Biochemist: The target is the toxin HigB-2 from Bacillota, or possibly one domain of it: MYEIVLYEDIQGNCPIQTFIDELDNKAQHEKNARVQFKQIMFCVEILKGSGTRTGEPYTKHIKEELWELRPGRNRILFFGWRNNTFVLLHAFQKTTRKTPPSEIQKAEREMQDWLNRVGH

The starting design is a 90-residue minibinder: QLSSDELARYIKGMHSTVENFVRKAKKSGFSEEEAAAILDGFSEGMVSFFKDVLKKRFGMDIGEDVIEAFFLMVLEDVYDDDDDDDDDDQ

This is the structural model for those sequences.
């Protein structure tokens, strides 16, 4: 079993929590948002249970320590921290097959911020 | 860990089971919406079975509605045409 933690910036903002809160709000009255929310829950449970061992289509290695969780139409960028923990950085909705460079660069900044403030 | 490897294998088996059905529906000319409706009609027992196995063997207490969303995720993936070998000359 792996531990899942959510990245928070220096102001205490949590991009994953913000994304999930927006989906949960829409899920009250939109079936597609309810399905997306549950797809994220399923993929997070896989990550907790088997890490990246299930592989594609659930997780994909991006570069170096950076990984991508693939819940349906959504993507969550994350990295492995301290052997048994995954830090979820932020989420976005896929618009192309390749992860946009801007999302990768954002995740790299988030990862570096975490490592600098919380520790390796 | 052995349980983590066993879980990964079981999840791949669940995925393959759903994927095989969805690919057959797509090959038979069903639209994504039609395949989703058919899957919804036939999946109740399978969803319950997967839920019980995940809890009993792996300690994963996952709701049936979450497993149904996983089924839809597999279906969406099949219909998304993300297979790059579709560029082959046939």

How does it sit?

Structural biologist: Binder helix 1 runs along the target's I46, G49, S50, R53, T54, P57 and Y58. Helix 3 and the loop before it cover the target's stretch from V35 to E45, with the binder's M73 reaching Y58, P71 and G72. All structures and effects here are computed by a prediction model, not measured.

Biochemist: Take K12R+V66Y+A69Y. The binder's K12 rests on the target's T54, V66 on K38, M41 and F42, and A69 on K38 and Q39. What is the expected effect?

Structural biologist: Binding is expected to diminish greatly. R12 hydrogen-bonds to the target's R53 backbone and Y69 reaches V35, but Y66 loses M41 and F42. The tyrosines may be too bulky for helix 3 to seat properly.

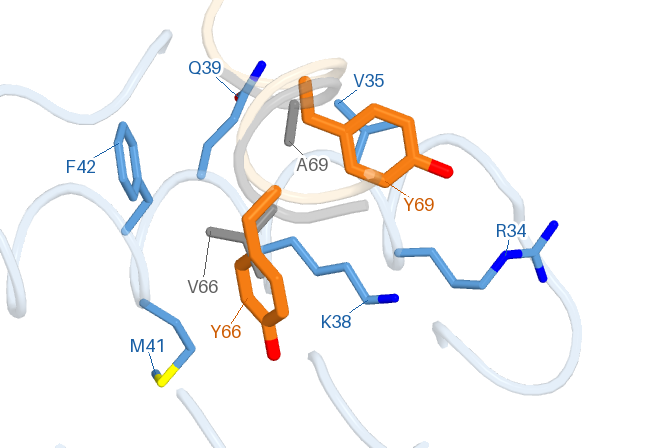
A69Y and V66Y near the target's V35, K38, Q39, M41 and F42, with old side chains gray, new ones orange and target residues blue. Dashes in these pictures mark polar contacts in a single prediction; the description keeps to bonds found in a majority of the models.

Biochemist: In H15N+D82E, the histidine lies against the target's P57 and Y58, hydrogen-bonding to the latter, while D82 has no steady partner. Would this compromise the modelled hold?

Structural biologist: Yes, the predicted hold weakens. N15 keeps both interactions with Y58 but loses P57, and E82 only grazes the target's R97. A small amide probably covers less of this patch than a ring.

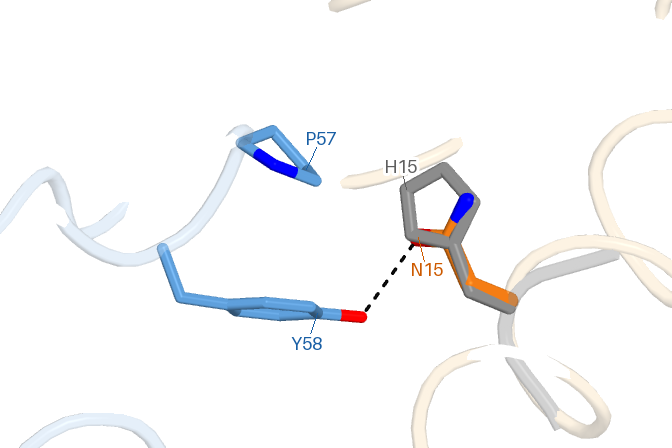
H15N beside the target's P57 and Y58.

Biochemist: If the binder carried S4G+E76K+D81E, would its predicted binding get stronger? S4 hydrogen-bonds to the target's G49 backbone and touches R53, E76 brushes Q39, and D81 has no regular contact.

Structural biologist: No, it is predicted to weaken. G4 loses the hydrogen bond and hardly meets the target. Glycine may also loosen helix 1, and K76 brings positive charge near the target's R73.

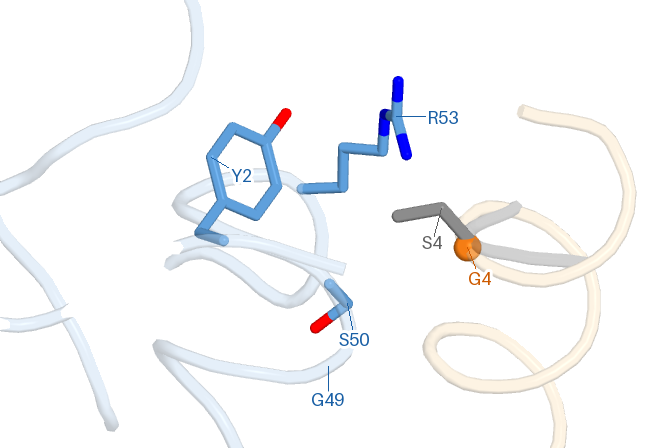
S4G near the target's G49, S50 and R53.

Biochemist: How would you rate S4P+A69G+F70H? Besides S4 and A69, it changes F70, which lies on the target's F42 and Y58.

Structural biologist: Strongly negative for predicted affinity. H70 hydrogen-bonds to the target's Y58, but the binder's H15 stops doing so. P4 lacks the bond to G49, and G69 scarcely reaches K38 or Q39. Lost packing and a floppier helix 3 could both contribute.

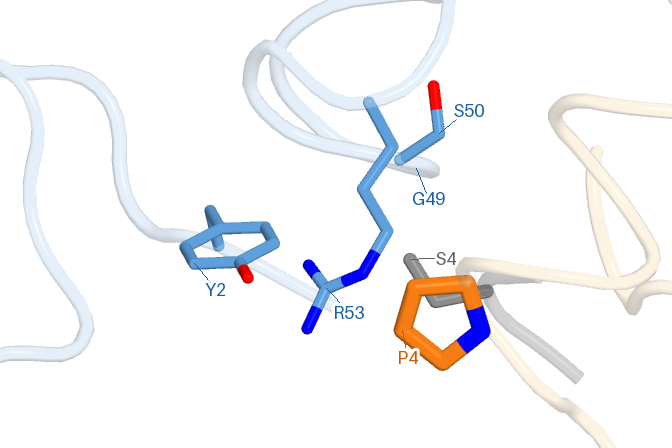
S4P near the target's G49, S50 and R53.

Biochemist: A69R+F70W+D82S replaces the alanine against the target's K38 and Q39, the ring on F42 and Y58, and an unpartnered aspartate. What should happen?

Structural biologist: A large loss of binding is expected. No reliable pose emerges, so I can only infer that a long, positive arginine suits the space beside the target's K38 poorly.

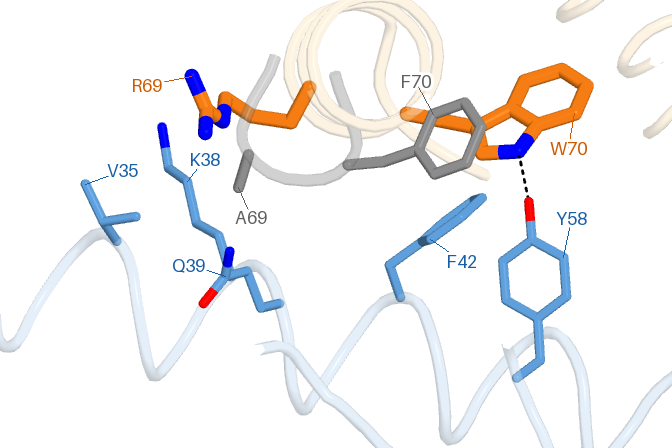
A69R and F70W with the target's K38, Q39, F42 and Y58.

Biochemist: Would H15Q+F70P+L72I be expected to loosen the hold? H15 and F70 both meet the target's Y58, and L72 touches V35.

Structural biologist: Yes, severely, by the prediction, and the binder's placement becomes uncertain. Proline removes an aromatic ring and tends to break helices, making it a plausible culprit.

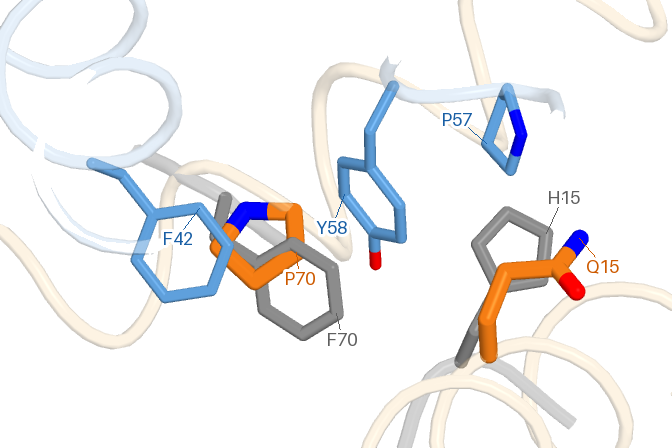
H15Q and F70P with the target's F42, P57 and Y58.

Biochemist: Would F42Q+F70W+D77N strengthen computed binding? The binder's own F42, in helix 2, has no steady target contact, F70 meets the target's F42 and Y58, and D77 grazes P57.

Structural biologist: Yes, predicted binding is stronger, and this variant becomes the parent. W70 stays on the target's F42 and hydrogen-bonds to Y58, as an indole can and a phenyl cannot. Q42 and N77 add no contacts, but the binder's K12 gains a bond to the target's R53 backbone and D88 a salt bridge to K60. No mutation can take sole credit, though tryptophan evidently can fit, which points toward A69R in the earlier loss.

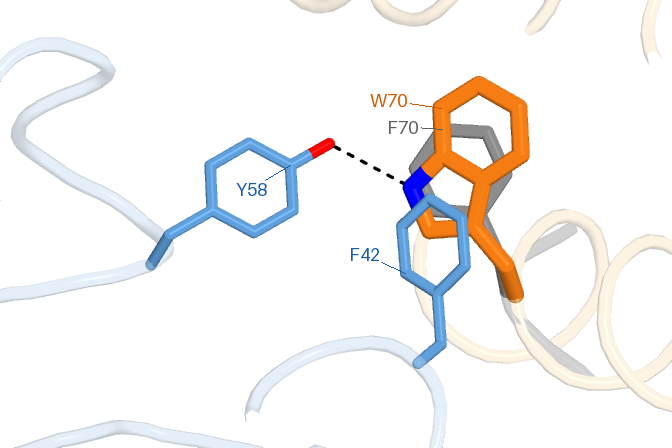
F70W beside the target's F42 and Y58.

Biochemist: Rate A8L+H15V+D88Q. In the parent, A8 sits against the target's R53 and T54, H15 against P57 and Y58, and D88 pairs with K60.

Structural biologist: The prediction is very negative, with no dependable pose. Leucine may crowd a close approach of helix 1, and valine cannot hydrogen-bond to the target's Y58.

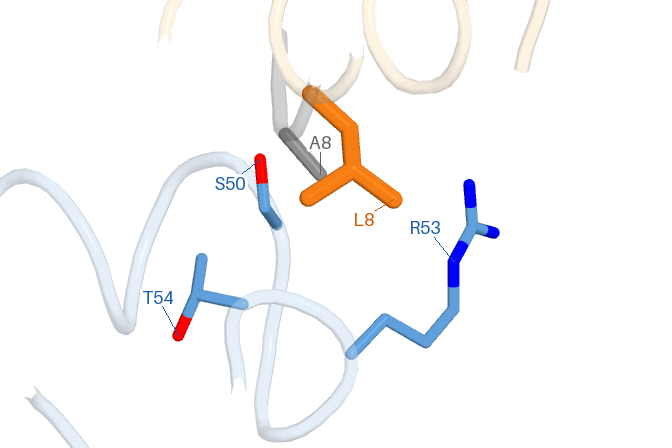
A8L near the target's S50, R53 and T54.

Biochemist: What do you expect from S4Y+D86Y+D88W? S4 bonds to the target's G49, while the two aspartates in the binder's tail form salt bridges with K94 and K60.

Structural biologist: Essentially no change in predicted binding, so the parent stays. Y4 spreads over the target's M1, Y2, G49, S50 and R53 and hydrogen-bonds to the M1 backbone. Both salt bridges go, so either gains offset losses or neither matters much.

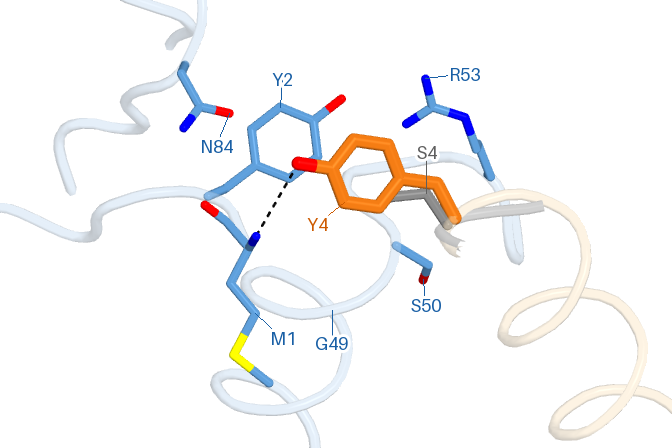
S4Y near the target's M1, Y2, G49, S50 and R53.

Biochemist: Would I11R+W70V compromise the predicted hold? I11 nestles among the target's I46, T54 and Y58, and W70 meets F42 and Y58.

Structural biologist: Very likely, and badly, with no trustworthy pose to inspect. Putting a charge into a largely nonpolar patch while shrinking the nearby aromatic probably undermines the core of the interface.

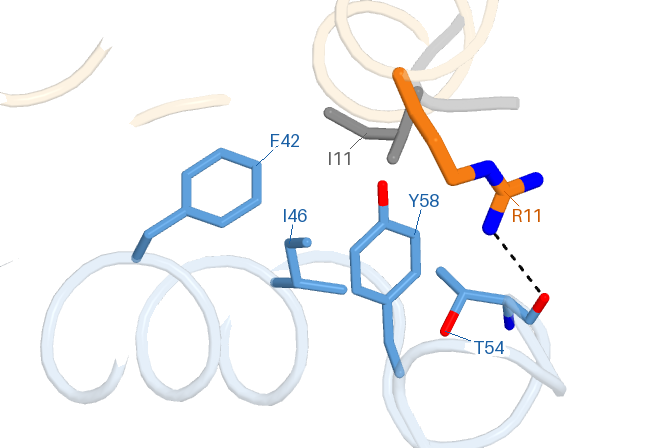
I11R among the target's F42, I46, T54 and Y58.

Biochemist: Would V66L+L72E+D84Y make predicted binding tighter? V66 touches the target's K38 and F42, L72 touches V35, and D84 pairs with K94.

Structural biologist: No, predicted binding stays about level. L66 adds the target's M41, E72 still lies on V35, and Y84 finds no partner. Position 66 seems to accept a slightly larger aliphatic, and 72 a charge.

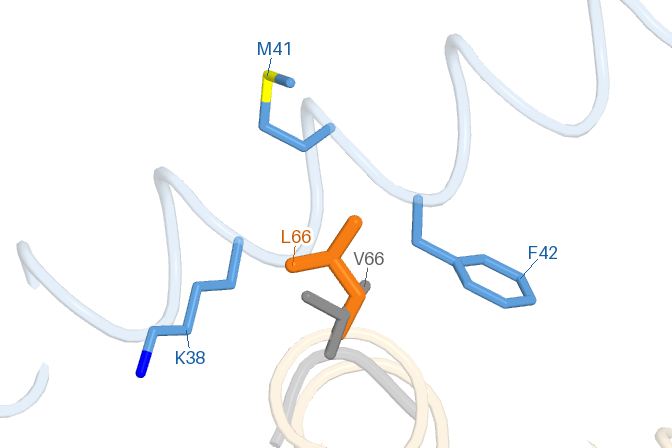
V66L beside the target's K38, M41 and F42.

Biochemist: How does D5N+E76S+D86E rate? D5 forms a salt bridge with the target's R53, E76 skims Q39, and D86 pairs with K94.

Structural biologist: Neutral, by the prediction. N5 hydrogen-bonds to the target's R53, while S76 and E86 make no lasting contact. A neutral polar partner may be enough for that arginine.

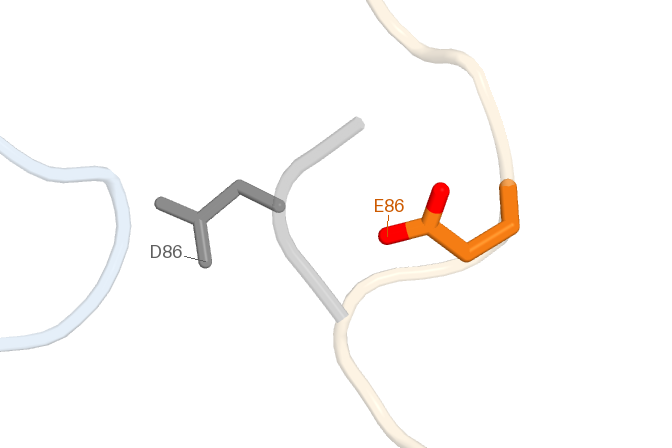
D86E, with the old binder laid onto the new pose and no target residue close enough to draw.

Biochemist: E76Q+D85N changes residues that only brush the target's Q39 and R97, respectively. What is the expected effect?

Structural biologist: Little or none is predicted. Q76 gains a hydrogen bond to the target's Q39, and the binder's D80 pairs with R73, while N85 is free and D88 loses K60. These look like minor exchanges at the rim.

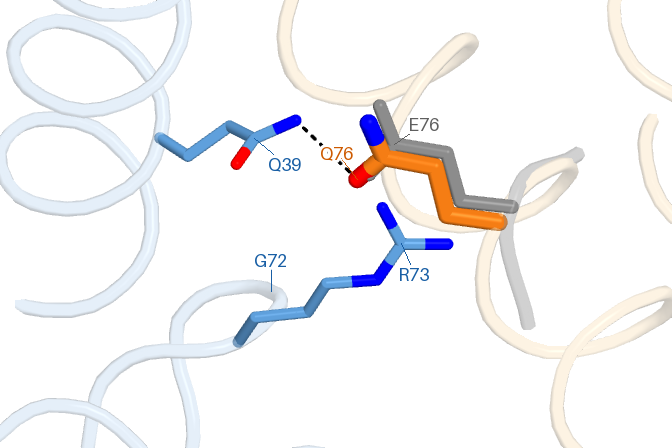
E76Q near the target's Q39, G72 and R73.

Biochemist: Would D86N+D88Y be expected to weaken the hold? Those aspartates pair with the target's K94 and K60.

Structural biologist: Unlikely; the modelled hold is much the same. Neither replacement keeps a steady contact, suggesting that these salt bridges from a probably mobile tail contribute little.

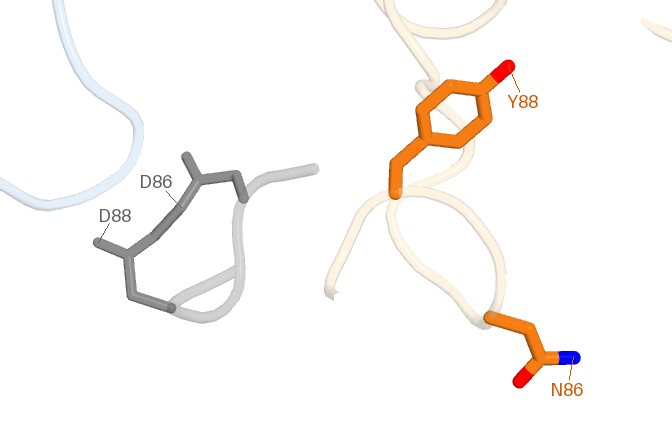
D88Y and D86N, with the old binder laid onto the new pose and no target residue near enough to show.

Biochemist: With H15F+D65K+D88N, would modelled binding get stronger? H15 meets the target's P57 and Y58, D65 pairs with K38, and D88 with K60.

Structural biologist: No, it is predicted to become far weaker. F15 keeps the target's P57 but loses Y58, and K65 puts a like charge against K38. Either could be costly, whereas losing D88's contact has been tolerated before.

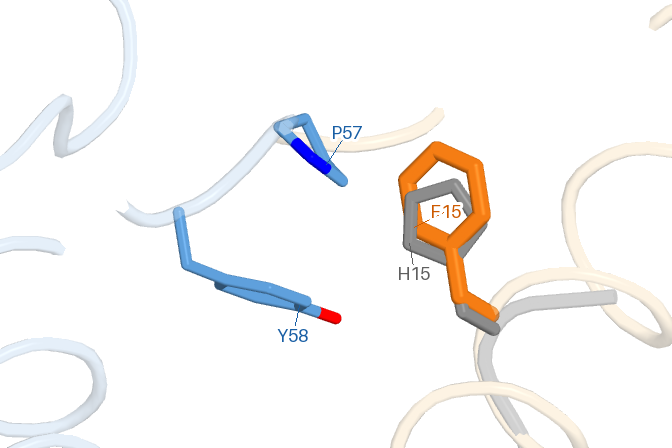
H15F beside the target's P57 and Y58.

Biochemist: Rate K12R+W70F. K12 bonds to the target's R53 backbone and touches T54; W70 rests on F42 and bonds to Y58.

Structural biologist: Probably neutral for predicted affinity. R12 keeps the backbone bond, and F70 lies against the target's F42 and Y58. Unless arginine compensates, an aromatic ring at 70 matters more than its hydrogen bond.

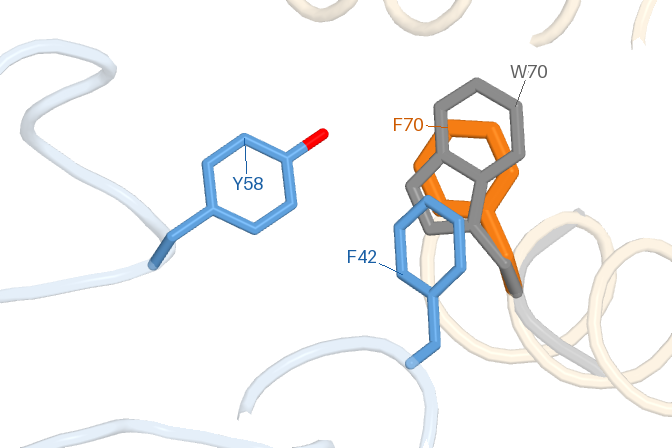
W70F beside the target's F42 and Y58.

Biochemist: What about K12R+F71V? K12 again meets the target's R53 and T54, and F71, in helix 3, has no steady target contact.

Structural biologist: It is expected to enhance binding and becomes the parent. R12 retains the bond to the target's R53 backbone, V71 makes no steady contact, and D88 loses K60. The contacts don't explain the gain.

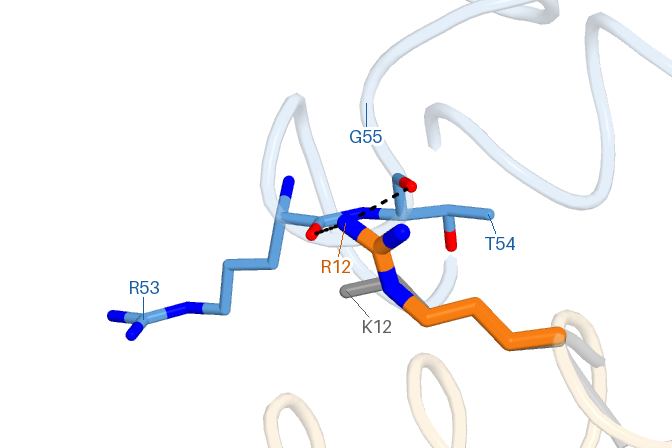
K12R near the target's R53, T54 and G55.

Biochemist: Which design is best overall?

Structural biologist: That one, with a confidently predicted interface and better computed binding than the start. It carries K12R+F42Q+F70W+F71V+D77N: QLSSDELARYIRGMHSTVENFVRKAKKSGFSEEEAAAILDGQSEGMVSFFKDVLKKRFGMDIGEDVIEAWVLMVLENVYDDDDDDDDDDQ

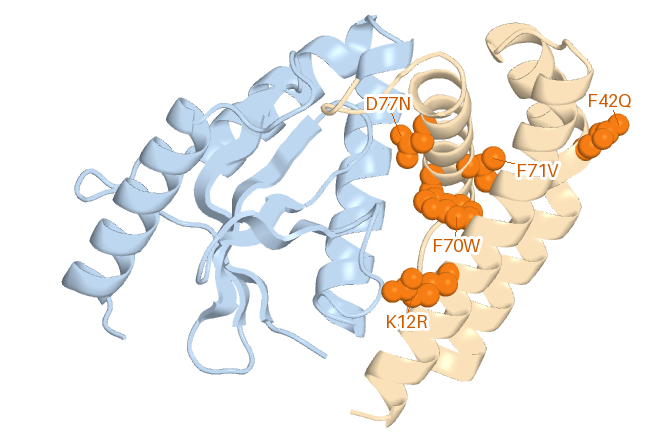
The final complex, with the target pale blue, the binder pale orange and side chains that differ from the start as orange spheres.

Biochemist: So what does this target want from a binder?

Structural biologist: The predictions favor covering the target's F42, I46 and Y58 with nonpolar and aromatic side chains: isoleucine at binder position 11, tryptophan or phenylalanine at 70, and valine or leucine at 66. The binder's M60, I62 and M73 extend that cover, though they go untested. Histidine is favored at 15, where it both touches the target's P57 and hydrogen-bonds to Y58, and alanine at 8 and 69. Around this core, they favor an acid at 65 for the target's K38, aspartate or asparagine at 5 and arginine or lysine at 12 for R53, and serine or tyrosine at 4. Position 72 and the tail's individual salt bridges look forgiving.

Because mutations always come in groups, each assignment is an inference. Still, the predictions argue against bulk at binder positions 8 and 69, tyrosine at 66, glycine or proline in the contacting helices, a charge at 11, and positive side chains facing the target's K38.